Biochemist: A tryptophan on a helix stands out at this site on our target, the HTH CENPB-type domain of Saccharomyces cerevisiae PDC2.

The target sequence is: DANRLRKPNNLLVRKILQEWISQSLWNGIPITSPIIQDTAQAVWHRIPAEHREGNGSFSYKWISNFLSKMDVNISV

The starting nanobody, numbered sequentially along its chain, is: QVQLVESGGGMVQPGGSLRLSCAASGFTIDYSAMSWVRRAPGKGPEWVSSILVIQDNTLYADSVKGRFTISRDNAKNTLYLQMNSLKPEDTALYYCAKMKSGSRSGDQDWGQGTQVTVSS

Computed backbone of the complex, before any changes:
């Protein structure tokens, strides 16, 4: 039941990160979880307020879950 | 249709500076991941720098950190790469790149490139 889910989704942050990580992997850029975390927090603070959900904190667990849902050709 | 047009390259002595521009059309660069990639003679593509949203969301290859600065002007729909303290190893054809919309493989749109030559 979707109405019982109260956790932040941060769809715009996820879209921006997904595009950036996919481009980075294509170009052979070394991307690590600390870099992803810092980037997610920075993006959250810079997008319009109506797209900001939660408090702008992105745990390594959040990052792990986010990466598990991306295309199978991703590595961290 | 997406178009990316790089400019600002040229010949410069070591220690010199250049600013590259990438004029984008067919999309807005707001909230897009944009990158600079270079190709030295006889070599494959090498990532230089990326910017996601605004100047504070930037990444650099170790070889250019502290010397290059990526930025963009959303009003002009233009990406920039300020290159300072240039070295001969920076000689390359420089491209700006954008991930194609909807791509699962990270396929990218590219410009024609602008040549940077650093020689003493």
């Amino acid at each position: 039941d979707a109405n019982r889910l109260r956790k932040p989704n941060n769809l715009l942050v996820r879209k921006i990160l997904q595009e950036w990580i996919s481009q980075s992997l294509w170009n052979g850029i070394p991307i690590t979880s600390p870099i992803i975390q810092d980037t997610a927090q920075a993006v959250w603070h810079r997008i319009p307020a109506e797209h900001r959900e939660g408090n702008g904190s992105f745990s390594y667990k959040w990052i792990s879950n986010f990466l598990s849902k991306m295309d199978v050709n991703i590595s961290v | 249709q997406v178009q990316l047009v790089e400019s600002g390259g040229g010949m410069v002595q070591p220690g010199g500076s250049l600013r590259l521009s990438c004029a984008a059309s067919g999309f807005t660069i707001d909230y897009s991941a944009m990158s600079w990639v270079r190709r030295a003679p006889g070599k494959g593509p090498e990532w230089v720098s990326s910017i996601l949203v605004i100047q504070d969301n930037t990444l650099y290859a170790d070889s250019v950190k502290g010397r290059f600065t990526i930025s963009r002007d959303n009003a002009k729909n233009t990406l920039y790469l300020q290159m300072n303290s240039l070295k001969p190893e920076d000689t390359a054809l420089y491209y700006c790149a954008k991930m194609k919309s909807g791509s699962r493989s990270g396929d990218q749109d590219w410009g024609q490139g602008t040549q940077v030559t650093v020689s003493s």

Structural biologist: Every structure and outcome here is a computed prediction, untested by experiment.

Biochemist: What does Met99Pro do in the binder's CDR3 loop?

Structural biologist: Met99 has no reliable contacts, because the starting design cannot be placed with confidence. The mutant is far more likely to bind, by the model, and becomes the running best. Pro99 rests against target Glu19 and Gln23. Proline restricts the backbone, so it may hold the loop in a shape that suits this helix.

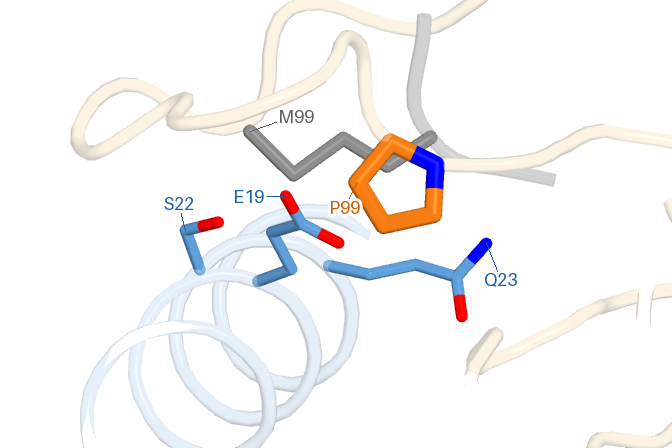
Met99Pro beside target Glu19 and Gln23, with the old side chain gray, the new one orange and target residues blue. These views use one predicted model apiece and draw its polar contacts as dashes; the text counts only contacts that most of the models share.

Biochemist: And adding Ala33Phe + Arg104Ser?

Structural biologist: Ala33, in CDR1, touches target Trp20; Arg104, in CDR3, meets target Gln18 and hydrogen-bonds to the Lys69 backbone. The model makes this mutant less likely to bind. Phe33 reaches target Trp20, Gln23 and Ile29, and Ser104 touches Gln18 and Met70, but binder Ser35 loses its hydrogen bonds to target Gln23 and Asn27. Either swap could be responsible.

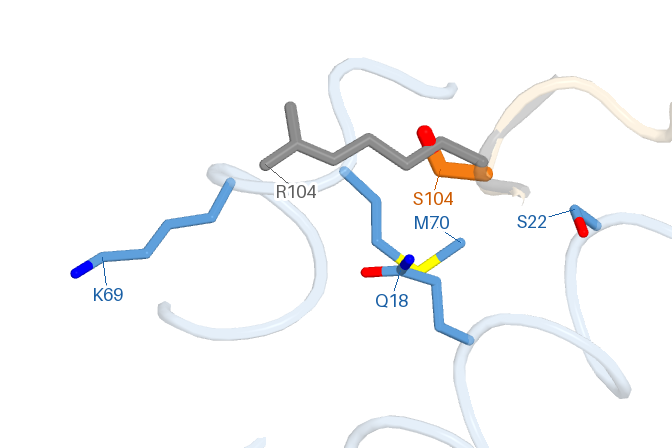
Arg104Ser with target Gln18, Lys69 and Met70.

Biochemist: What about Gly102Ser in CDR3?

Structural biologist: The glycine's backbone hydrogen-bonds to target Gln18 and Glu19. Predicted binding becomes far less likely, and no dependable arrangement emerges. The loop may need a turn that glycine makes easily.

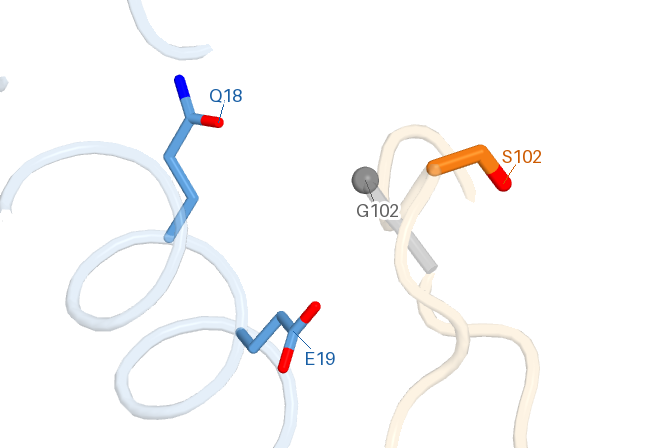
Gly102Ser with target Gln18 and Glu19.

Biochemist: How does Ala33Leu + Gly102His fare?

Structural biologist: It replaces both the alanine against target Trp20 and that same glycine. The mutant is far less likely to bind, by the model, which cannot settle on a placement. Losing glycine might suffice, though leucine's share is unknown.

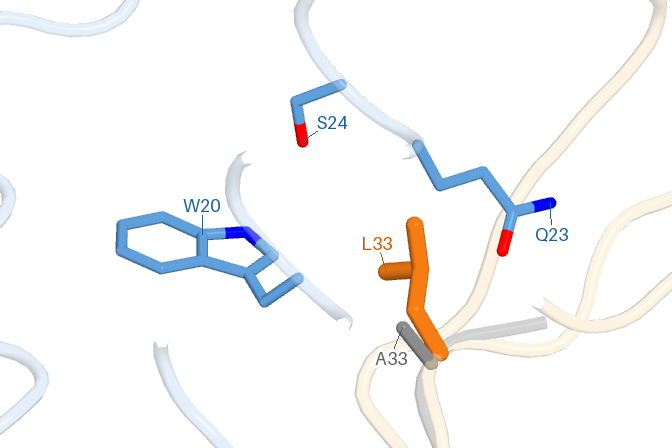
Ala33Leu with target Trp20, Gln23 and Ser24.

Biochemist: Further along CDR3, Gly106Leu + Gln108Leu?

Structural biologist: Gly106 grazes target Ser22, Gln23 and Trp26, while Gln108 lies against Gln23 and hydrogen-bonds to it. The computed chance of binding falls sharply, leaving no trustworthy pose. Leucine cannot make glutamine's side-chain hydrogen bond and may crowd position 106, but these effects aren't separated.

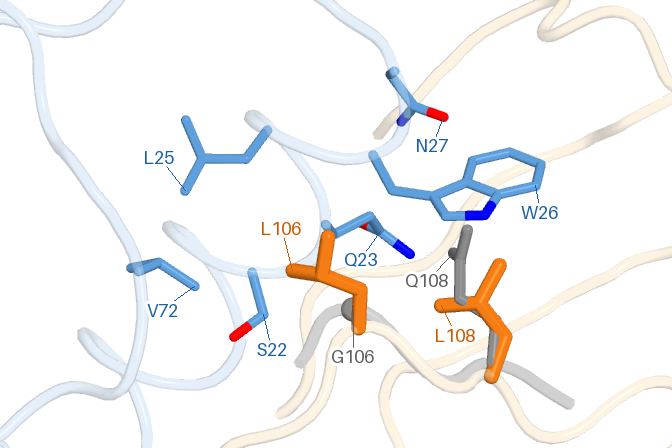
Gly106Leu + Gln108Leu with target Ser22, Gln23 and Trp26.

Biochemist: And Met34Leu + Gly106Gln?

Structural biologist: Met34, in CDR1, only brushes target Gln23, and Gly106's contacts are similarly light. Binding is far less likely in the model. Leu34 stays peripheral, while Gln106 meets target Leu25 and Trp26 and bonds to the Leu25 backbone. Hydrogen bonds to target Lys15, Gln23 and Asn27 disappear elsewhere, suggesting that the pair disturbs the surrounding fit.

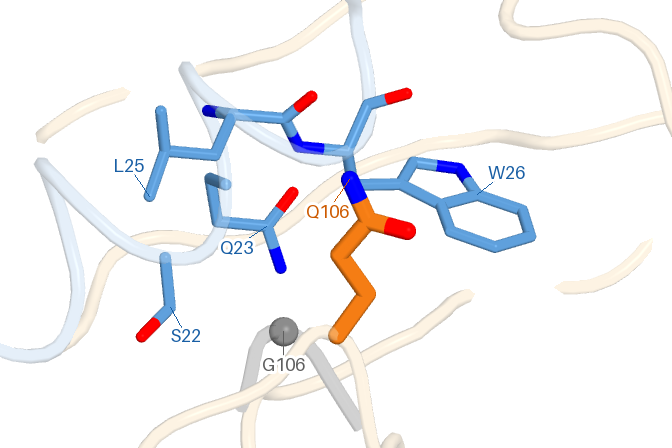
Gly106Gln with target Leu25 and Trp26.

Biochemist: What does Arg104Ser do alone?

Structural biologist: It removes the arginine contacting target Gln18 and Lys69, and the model finds binding far less likely. Ser104 still touches Gln18 but loses the bond to the Lys69 backbone, probably for lack of reach. Binder Ala97 also loses its bond to target Gln23. This swap could therefore explain the earlier setback alongside Phe33.

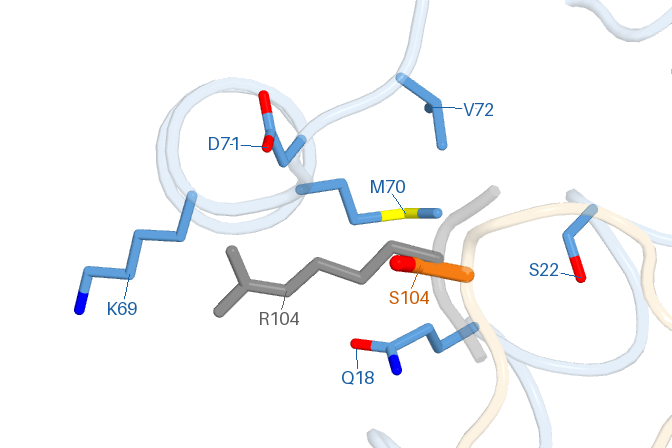
Arg104Ser with target Gln18, Ser22 and Lys69.

Biochemist: What happens with Met34His?

Structural biologist: Met34 skims target Gln23. The mutant is about as likely to bind as the running best, by the model, and isn't kept. His34 makes equally little contact, which may explain the tolerance. Elsewhere, binder Arg104 gains a salt bridge to target Asp71, while contacts with target Ser22 and Trp26 are lost.

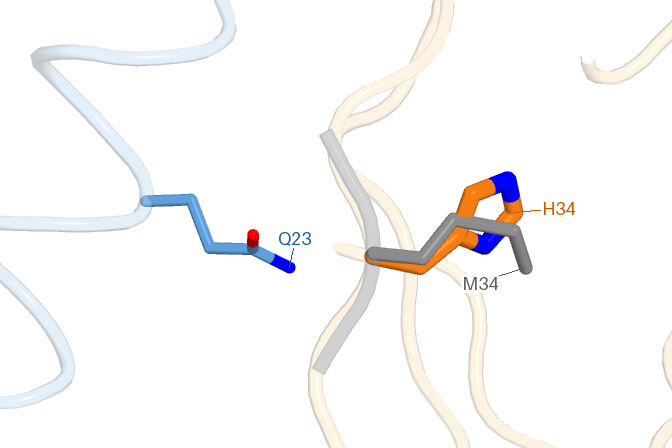
Met34His with target Gln23.

Biochemist: Over in CDR2, Leu52Trp?

Structural biologist: Leu52 leans on target Trp20. With tryptophan, the nanobody is predicted to be far less likely to bind and has no convincing placement. The double ring is plausibly too bulky here.

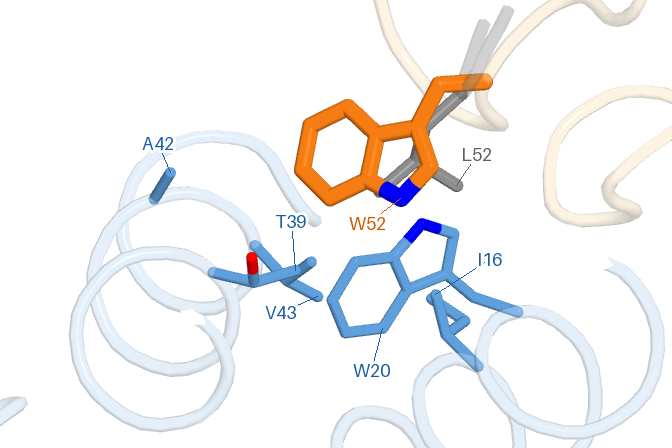
Leu52Trp with target Ile16, Trp20 and Val43.

Biochemist: How about Ala97Gln + Ser103Leu in CDR3?

Structural biologist: Ala97 and Ser103 hydrogen-bond through their backbones to target Gln23 and Ser22, respectively. This mutant is more likely to bind, by the model, so both swaps join Pro99 in the running best. Gln97 keeps the backbone bond, nestles against target Gln23 and adds a hydrogen bond to Asn27. Leu103 touches target Gln18, although binder Gly102 loses its bonds to Gln18 and Glu19. Glutamine's amide may suit the target's neighbouring amides, but neither swap can take sole credit.

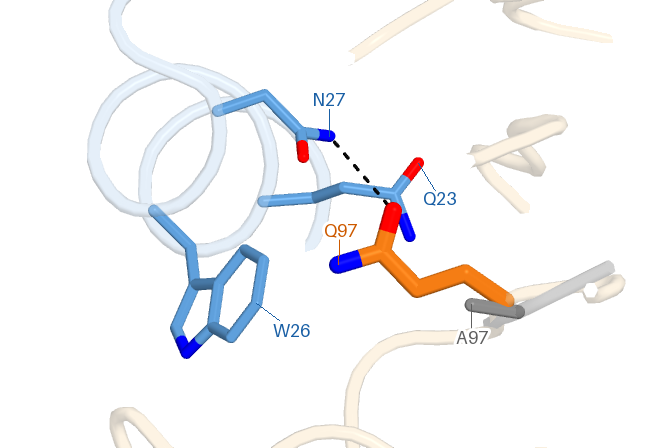
Ala97Gln with target Gln23, Trp26 and Asn27.

Biochemist: On that background, Ala33Met?

Structural biologist: Ala33 still sits against target Trp20. The model rates the mutant far less likely to bind. Met33 contacts target Trp20 and Gln23, and its backbone bonds to Glu19, but the nanobody shifts, and its Met34 and Ser35 lose bonds to target Gln23 and Asn27, respectively. That displacement seems the likely cost. Size alone is a doubtful explanation, since Phe33 adds no evident penalty to Arg104Ser.

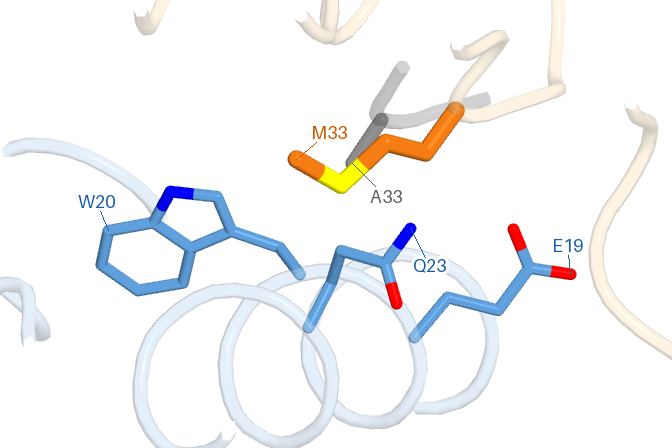
Ala33Met with target Glu19, Trp20 and Gln23.

Biochemist: And Gln55Val in CDR2?

Structural biologist: Gln55 touches target Ala42. Modelled binding becomes more likely, making this the running best. Val55 contacts both Ala42 and Val43 on the target, and a compact nonpolar side chain probably matches that greasy patch better than an amide does.

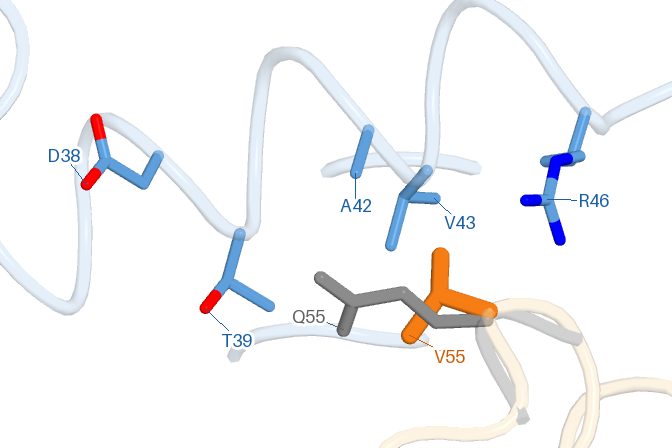
Gln55Val with target Ala42 and Val43.

Biochemist: What of Met34Ser + Ser105Asn?

Structural biologist: Met34's backbone now bonds to target Gln23, while Ser105, in CDR3, lightly touches target Ser22, Asp71, Asn73 and Ile74. The pair is less likely to bind, according to the model. Ser34 preserves its bond, and binder Asn105 and Gly106 pair backbone to backbone with target Asn73. However, contacts with target Ser22, Ile29 and Val43 are lost, perhaps outweighing the gains. Neither swap is isolated.

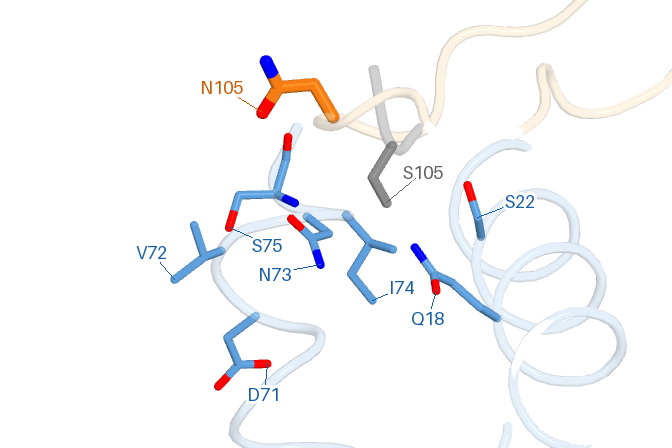
Ser105Asn with target Ser22, Asp71 and Asn73.

Biochemist: What does Leu52Phe do?

Structural biologist: It replaces the leucine against target Trp20, and the predicted likelihood of binding drops steeply. Phe52 touches target Ile16, Trp20, Thr39 and Val43, yet binder Gln97 loses contacts with target Gln23, and Ser101 its bond to Glu19. As with tryptophan, an aromatic ring may be too large to leave the rest of the interface seated.

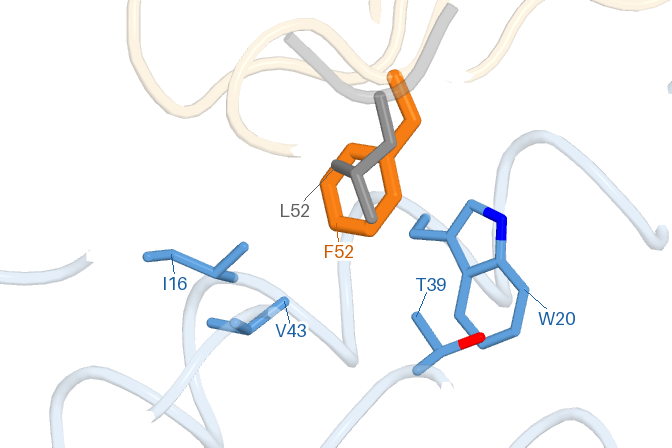
Leu52Phe with target Ile16, Trp20, Thr39 and Val43.

Biochemist: Which design comes out best overall?

Structural biologist: Ala97Gln + Met99Pro + Ser103Leu + Gln55Val. It has a confidently predicted interface and, by the model, is far more likely to bind than the start.

Its sequence is: QVQLVESGGGMVQPGGSLRLSCAASGFTIDYSAMSWVRRAPGKGPEWVSSILVIVDNTLYADSVKGRFTISRDNAKNTLYLQMNSLKPEDTALYYCQKPKSGLRSGDQDWGQGTQVTVSS

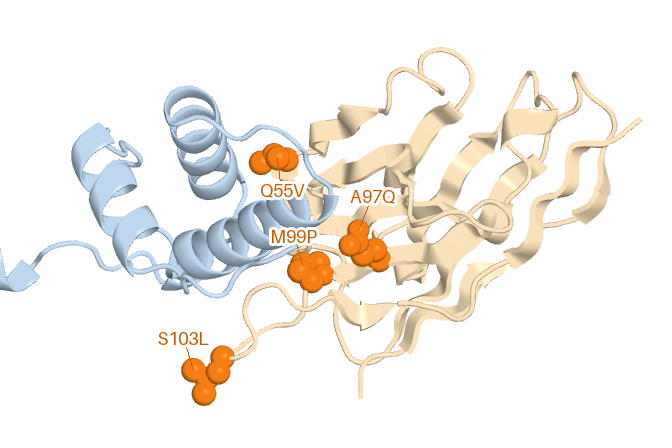
The whole final complex, with the target pale blue, the binder pale orange and side chains that differ from the start as orange spheres.

Biochemist: So what does this target want from a binder?

Structural biologist: The predictions favor a polar centre with nonpolar flanks. Binder Ser35, Gln97 and Gln108 hydrogen-bond to target Gln23, with Ser35 and Gln97 also reaching Asn27 and rigid Pro99 alongside. Binder Ala33 and Leu52 cover target Trp20, framework Pro45 and Trp110 meet target Trp26, and aliphatic Ile54 and Val55 sit by target Val43.

They also favor keeping the binder's Gly102, its long Arg104 and, less certainly, Gly106. They disfavor aromatics at binder position 52, methionine at 33, and extra contacts that come at the expense of hydrogen bonds to target Gln23 and Asn27.